An isoleucine, exposed on a helix among other nonpolar side chains, marked the site on the target, a response regulatory domain-containing protein. Glutamates and an arginine bordered this patch, so a binder had to accommodate both hydrophobic surface and charge.

The target sequence was: MAEKILVVDDELLILSVIEKALSKEGYKIIKARNMEEFIISLRQAPFNMLITDVYMDWNTADGIISEVKEVSPSIKVLCMSGSADKSKKYPFIEKPFKISDLRKKVRDILDELS

The starting binder was a nanobody (VHH): QVQLVETGGGLVQAGGSLRLSCAASGSTSGITLMGWFRQAPGKEREFVATIFLRSGRTYYADSVKGRFTISRDNGKNMVYLQMHSLKPEDTAIYYCAALARIPSGSSEYYIYWGQGTQVTVSS

In silico complex, binder last:
């Protein structure tokens, strides 16, 4: 069964790049650009991973993570950040990023278990 | 099965107020969020507001922030949209929506929609 990843970002180009890069690795990618798409995407729970931008006009990373955990309590999280993000609560990847760094980070997080 | 019934639509002057109600019935124990969407003639449906029932967190489209308030009734499966400072561009059919987990056999989530209620704001 393909691992399912929800990707949340209000920039369409970023969503498209991530979808293309990760779909080539065999993941099932669900994209959400806005609150409507986010609500609709929750229908496809459970998810193995959430990749979310830290700052969005329609929500925050903390808000998105909290609501996704209601439908996927064990979800792994990767935050995407610009240069100003100093949070250490979740793993993060800084924008702009290389595709190879994204792929490695995603695989490492999904493989985390003691 | 969840059924949603909207009430409270109507004709109102610009600057006026309306309160929409949405009653959920049927298998309501699995509902995780309820919300409002709207569709104006010739436009795609757009998000208006949502409330996540466990957390109580609310979210609004930028176009309605500060003017609309979503809330729920304690002990009932009722959600409200209080609309103030209405503008002609708020004219639309308003739909209630609910995301619900259906626990029989498969733990899948479904989105249920009401029939819609017309809101018309005249200048």
């Amino acid at each position: 069964m393909a691992e399912k990843i929800l990707v949340v970002d209000d920039e369409l180009l970023i969503l498209s790049v991530i979808e293309k890069a990760l779909s080539k690795e065999g993941y099932k990618i669900i994209k959400a650009r806005n609150m409507e798409e986010f609500i609709i995407s929750l229908r496809q729970a459970p998810f193995n991973m959430l990749i979310t931008d830290v700052y969005m006009d329609w929500n925050t990373a903390d808000g998105i993570i909290s609501e996704v955990k209601e439908v996927s309590p064990s979800i792994k999280v990767l935050c995407m950040s610009g240069s100003a993000d100093k949070s250490k609560k979740y793993p993060f990847i800084e924008k702009p990023f290389k595709i190879s760094d994204l792929r490695k980070k995603v695989r490492d997080i999904l493989d985390e278990l003691s | 099965q969840v059924q949603l019934v909207e009430t409270g639509g109507g004709l109102v002057q610009a600057g006026g107020s309306l309160r929409l109600s949405c009653a959920a019935s049927g298998s309501t124990s699995g509902i995780t969020l309820m919300g409002w969407f709207r569709q104006a003639p010739g436009k795609e449906r757009e998000f208006v507001a949502t409330i996540f029932l466990r957390s109580g967190r609310t979210y609004y489209a930028d176009s309605v922030k500060g003017r609309f308030t979503i809330s729920r009734d304690n002990g009932k499966n009722m959600v409200y949209l209080q609309m103030h400072s209405l503008k002609p561009e708020d004219t639309a059919i308003y739909y209630c929506a609910a995301l619900a987990r259906i626990p029989s056999g498969s733990s899948e989530y479904y989105i249920y929609w009401g029939q819609g209620t017309q809101v018309t704001v005249s200048s």

Both chains were numbered sequentially, without an antibody numbering scheme. All structures and changes in binding were computed predictions rather than experimental observations.

In the starting model, binder L33, F47 and T50 gathered around that isoleucine, target I39. The binder's CDR2 loop faced target E67 and E70, its CDR3 lay over target R43, and its framework R45 paired with target E36. Each mutant was made from the best design so far.

The first mutant, R57H/Y59W, altered CDR2, where R57 hydrogen-bonded to target S66 and Y59 lay against target M35, N59 and E67, hydrogen-bonding to the glutamate. Against the target, this form was predicted to perform far worse than the starting design. No reliable binding arrangement emerged, so neither mutation could be singled out.

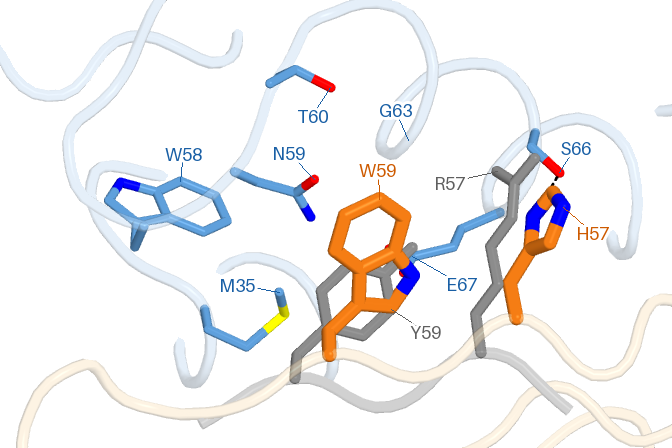
R57H/Y59W near target M35, N59, S66 and E67, with old side chains gray, new ones orange and target residues blue. Here and below, any dashes link polar atoms that lie close in one sampled model; a bond that most other predictions lack is treated as absent in the text.

T32V/Y109H changed a CDR1 threonine without lasting contacts and a CDR3 tyrosine resting on target R43, A45 and V71. The pair rendered the binder more potent in the model and was carried forward. V32 now met target V71, H109 lost target A45, and binder F52 reached target M35. The added nonpolar contact may have outweighed the loss.

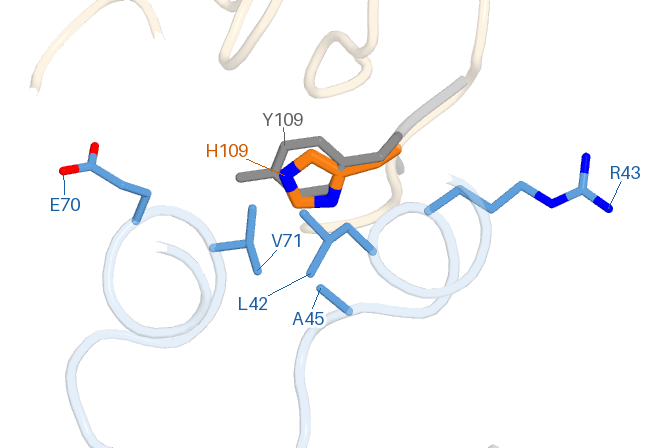
Y109H beside target R43, A45 and V71.

R57N/H109Y replaced an arginine by then salt-bridged to target E67 and the histidine touching target R43 and V71. These mutations strengthened predicted binding, and both were kept. N57 hydrogen-bonded to target E67 and Y109 regained target A45, although binder S107 eased away from target P46. Either the compact amide or the larger ring could have helped.

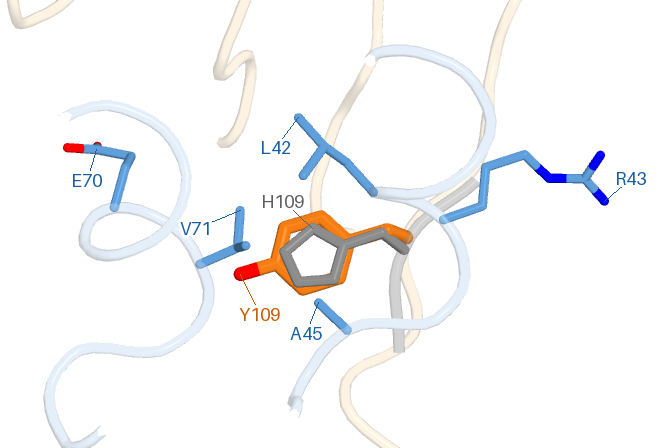
H109Y beside target R43, A45 and V71.

F52W/L99N altered F52 in CDR2, which contacted target M35, L42 and E67, and L99 in CDR3, which contacted target L42 and R43. This variant was expected to be far less able to bind, and it could not be placed with confidence. Extra bulk and new polarity might each have disturbed the packing around target L42.

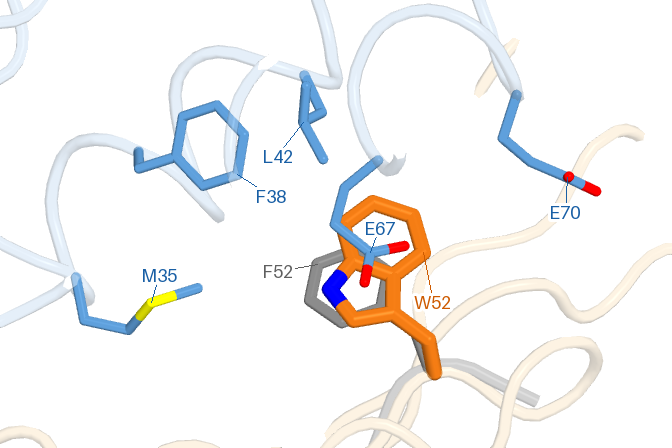
F52W, laid onto the earlier design's pose, among target M35, F38, L42 and E67.

Y110D put an acid in place of a CDR3 tyrosine that had no stable partner on the target. Following this mutation, the binder was predicted to bind more tightly, and it became the best design so far. D110 formed a salt bridge with target R43, the likely source of the gain, since nothing else was mutated.

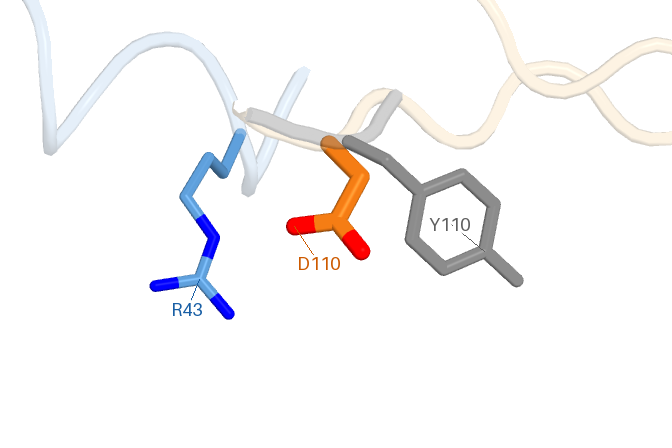
Y110D with target R43.

F52R/Y109R replaced two binder rings, the first seated on target M35, F38, L42 and E67, the second on target R43, A45 and V71. With these arginines introduced, computed affinity fell steeply, and no credible complex remained. Positive charge was probably ill suited to the nonpolar patch, to the neighborhood of target R43, or to both.

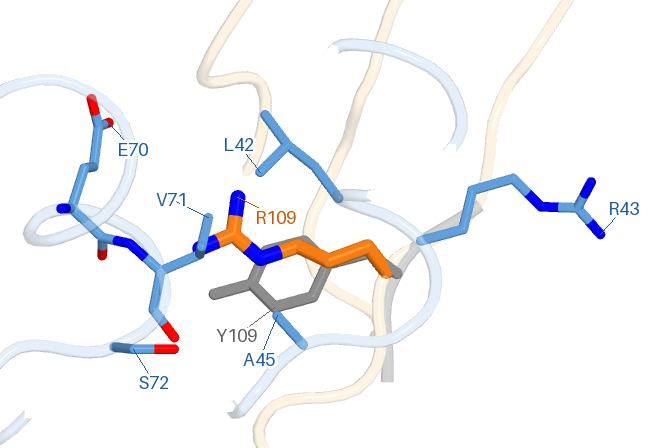
Y109R, superimposed on the earlier design's pose, near target R43, A45 and V71.

S107T added a methyl group to a CDR3 serine that only grazed target A45 and P46. In the model, this form performed on a par with the best design so far, and it was not adopted. Threonine brushed the same residues, suggesting a position too peripheral for so small a change to matter.

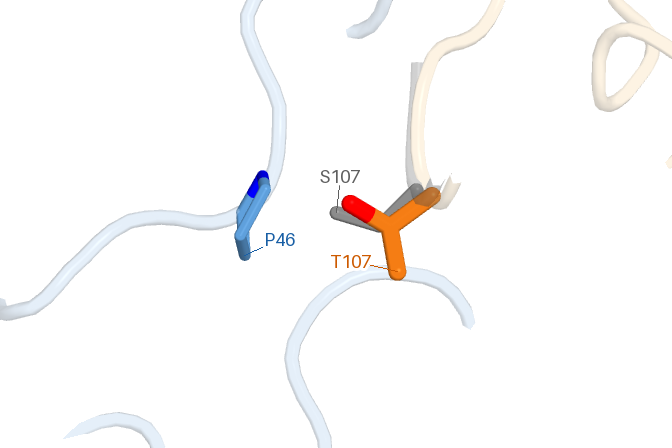
S107T next to target P46.

Y59D/I111L removed the tyrosine on target M35, N59 and E67 and reshaped a CDR3 side chain lying on target I40 and R43. The mutations rendered the binder less potent, as modelled. It bound in a different orientation, with D59 hydrogen-bonding to target N59, T60 and the backbone of G63, while L111 held no lasting contact. The new polar bonds apparently did not repay the lost packing.

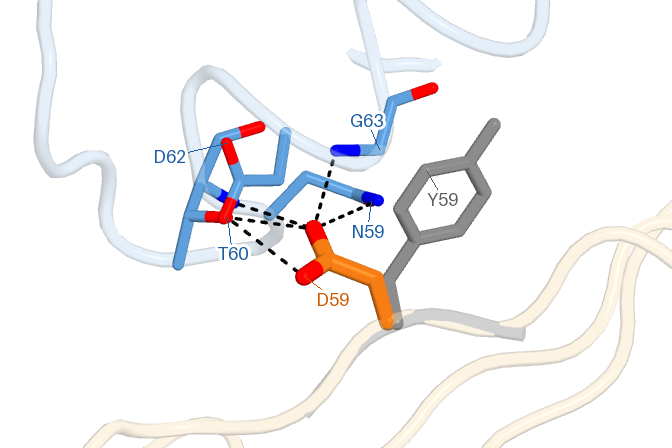
Y59D near target N59, T60 and G63, with the old binder laid onto the new pose.

L33D/S55K placed charges at the CDR1 leucine covering target I39 and the CDR2 serine hydrogen-bonded to target E67. Together they greatly weakened predicted binding. The binder shifted, pairing D33 with target R43 and both K55 and R54 with target E70, while its F37 left target E36 and its F52 left target M35. Salt bridges seemed a poor exchange for the original fit.

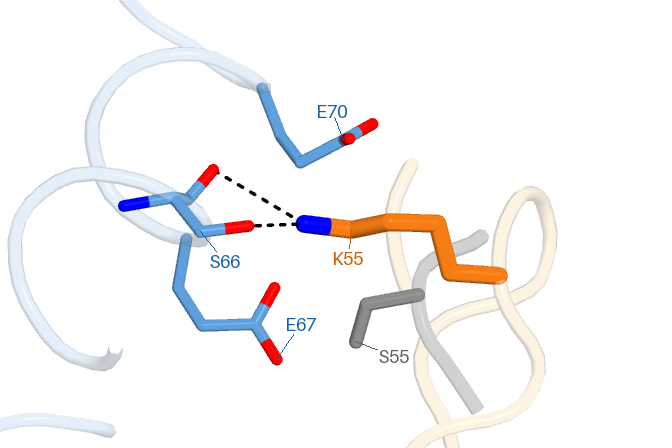
S55K beside target S66, E67 and E70.

L33Y/S107T combined a ring in place of the leucine on target I39 with the earlier change near target A45 and P46. The variant was expected to be about as able to bind as the best design so far, which stayed unchanged. Y33 still covered target I39 and hydrogen-bonded to its backbone, while neighboring contacts rearranged. Because S107T alone was neutral, tyrosine appeared to be tolerated here.

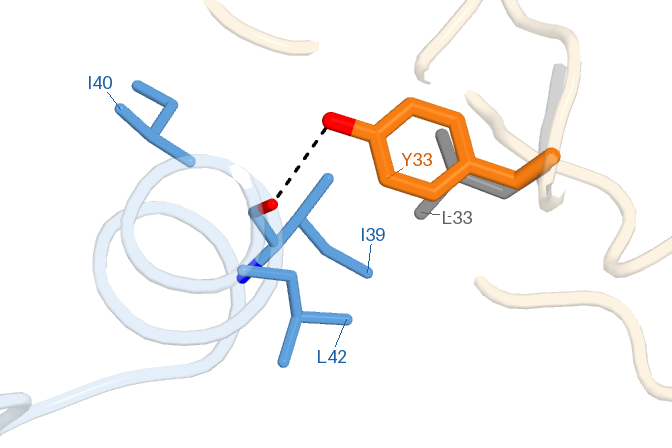
L33Y with target I39, I40 and L42.

N57P/Y109F removed the amide bonded to target E67 and the hydroxyl of the ring on target R43, A45 and V71. Following these mutations, the binder was predicted to bind far less tightly. F109 kept the tyrosine's contacts, but P57 scarcely reached target E67, and binder S55 switched from that glutamate to target E70. This suggested, without isolating the cause, that proline had disturbed CDR2.

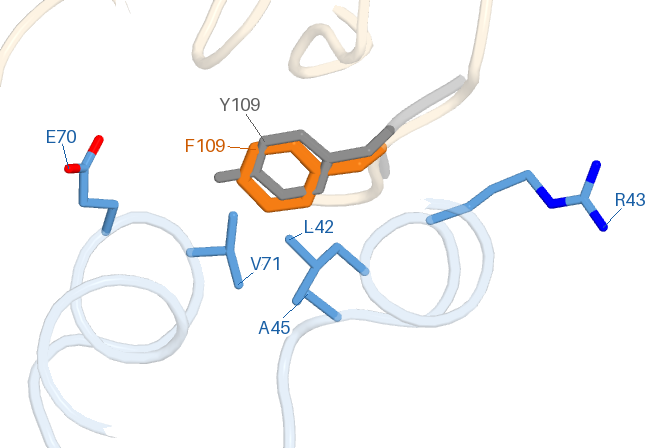
Y109F beside target R43, A45 and V71.

V32T/N57R restored two starting residues, replacing the valine on target E70 and V71 and the asparagine bonded to target E67. With this reversal, modelled affinity fell. T32 lost target V71, and R57 only skimmed the surface around target E67. The result supported valine and asparagine as a pair, without dividing the credit between them.

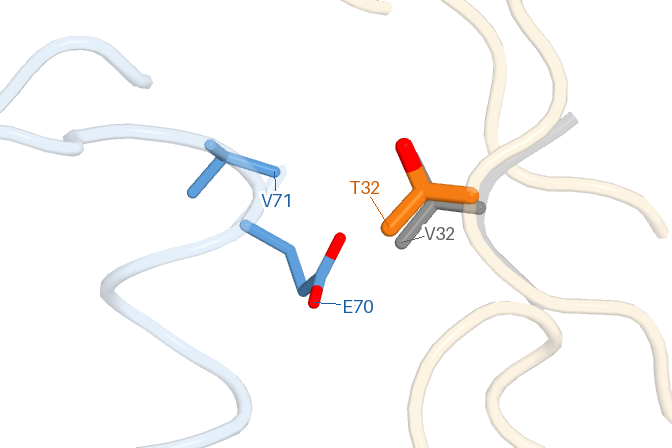
V32T beside target E70 and V71.

L33K changed only the leucine lying on target I39. This form was predicted to perform far worse than the best design so far, and its position on the target became uncertain. As with aspartate here, the likely difficulty was a charge where the nonpolar isoleucine needed cover.

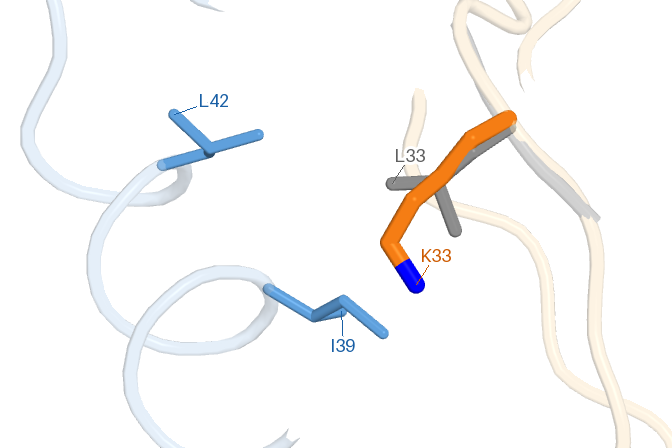
L33K, laid onto the earlier design's pose, near target I39 and L42.

N57S/L99W shortened the side chain bonded to target E67 and enlarged the one against target L42 and R43. The pair rendered the binder far less potent in the calculation, leaving no dependable complex to inspect. Tryptophan may have been too bulky, or serine too short to reach its partner.

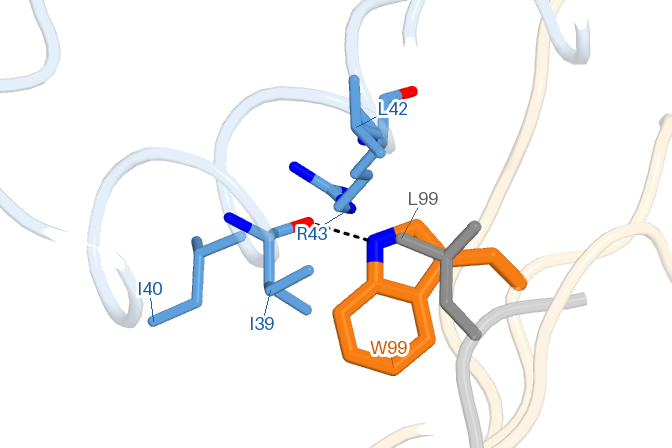
L99W among target I39, I40, L42 and R43.

F52L/S55P replaced the ring on target M35, F38, L42 and E67, along with the serine bonded to that glutamate. These CDR2 mutations severely weakened predicted binding, and the model settled on no clear arrangement. Leucine offers less surface and proline cannot donate a hydrogen bond, so either might have been responsible.

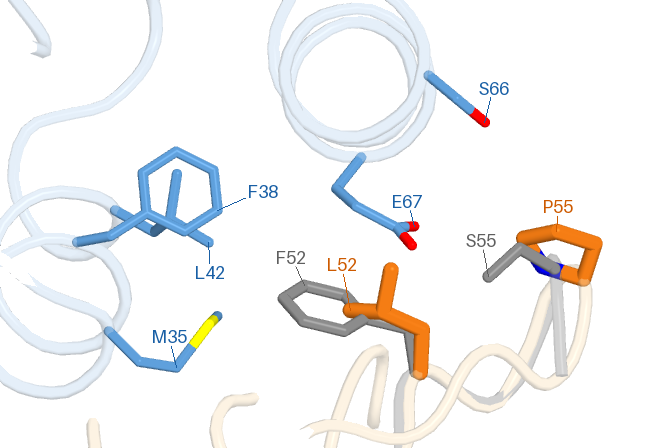
F52L/S55P, overlaid on the earlier design's pose, near target M35, F38, L42 and E67.

S55Y exchanged the small hydrogen-bonding partner of target E67 for a large one. This variant was expected to leave the binder less able to bind. Y55 made only glancing contact with target S66 and E70, and binder F52 lost target M35, although binder R54 gained a salt bridge to target E70. The ring probably carried its hydroxyl too far out to replace that of serine.

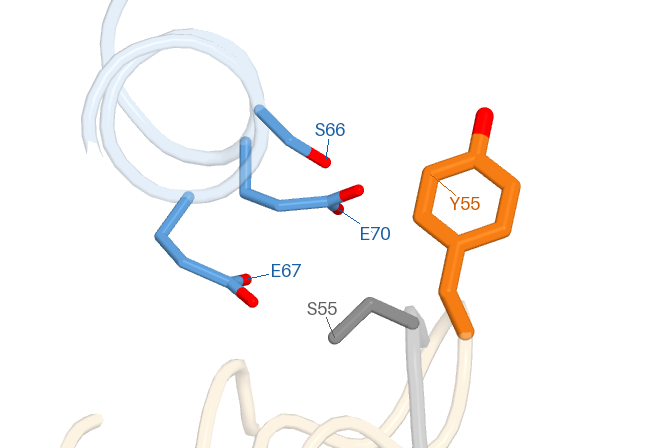
S55Y beside target S66, E67 and E70.

N57Q/Y59R altered two hydrogen-bond donors to target E67, the tyrosine also lying on target M35 and N59. Following this change, the binder was predicted to bind much less tightly. Q57 bonded to target S66 instead, and R59 salt-bridged target E67, but binder V32, F52 and R54 lost target V71, M35 and E70, respectively. The longer side chains may have satisfied nearby partners at the expense of the wider fit.

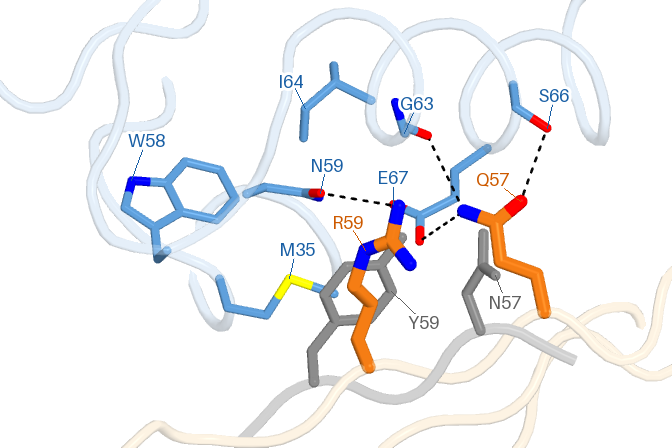
N57Q/Y59R near target M35, N59, S66 and E67.

V32R/Y59F replaced the valine on target E70 and V71 and removed the tyrosine hydroxyl bonded to target E67. With both introduced, computed affinity fell sharply. R32 hardly engaged either of the valine's partners, while F59 kept its packing without the hydrogen bond. Either loss could have accounted for the decline.

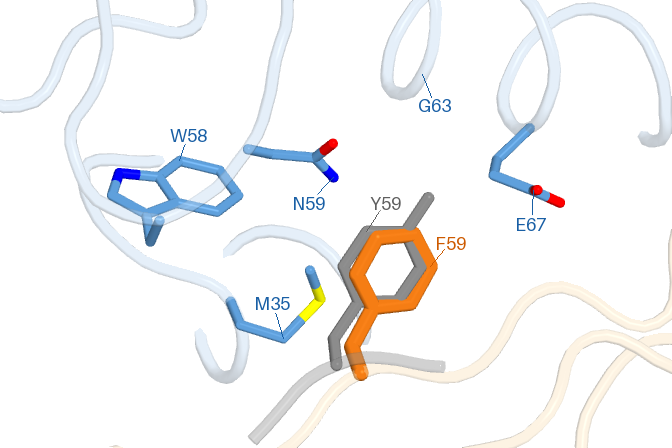
Y59F near target M35, N59 and E67.

The best design overall was therefore T32V/R57N/Y110D, which was predicted to bind far better than the starting nanobody and had a confidently modelled interface.

Its sequence was: QVQLVETGGGLVQAGGSLRLSCAASGSTSGIVLMGWFRQAPGKEREFVATIFLRSGNTYYADSVKGRFTISRDNGKNMVYLQMHSLKPEDTAIYYCAALARIPSGSSEYDIYWGQGTQVTVSS

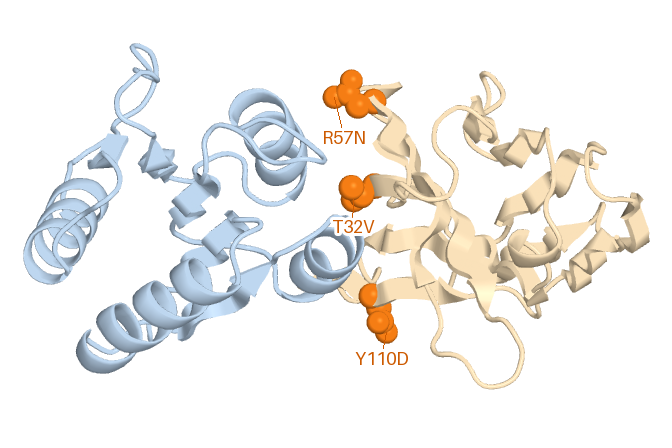
The whole final complex, with the target pale blue, the binder pale orange and the side chains of T32V/R57N/Y110D as orange spheres.

Taken together, the predictions favored a binder that covered the target's hydrophobic patch with uncharged side chains. Binder L33, F47 and T50 enclosed target I39, F52 lay on target M35, F38 and L42, and L99 and I111 extended the cover to target I40 and R43. Binder position 33 accepted leucine or tyrosine. Every mutant that altered F52, Y59 or L99 fared worse, although each also carried a second mutation.

Around this patch, the predictions favored neutral hydrogen-bond donors for target E67, namely binder S55, N57 and Y59, together with valine at binder position 32 and a ring at 109 against target V71. Charge was best placed at the rim, where binder D110 met target R43 and the unmutated R45 met target E36. The predictions argued against charge at binder position 33 and bulk at 55 and, less certainly, against proline in CDR2 and salt bridges gained at the cost of existing packing.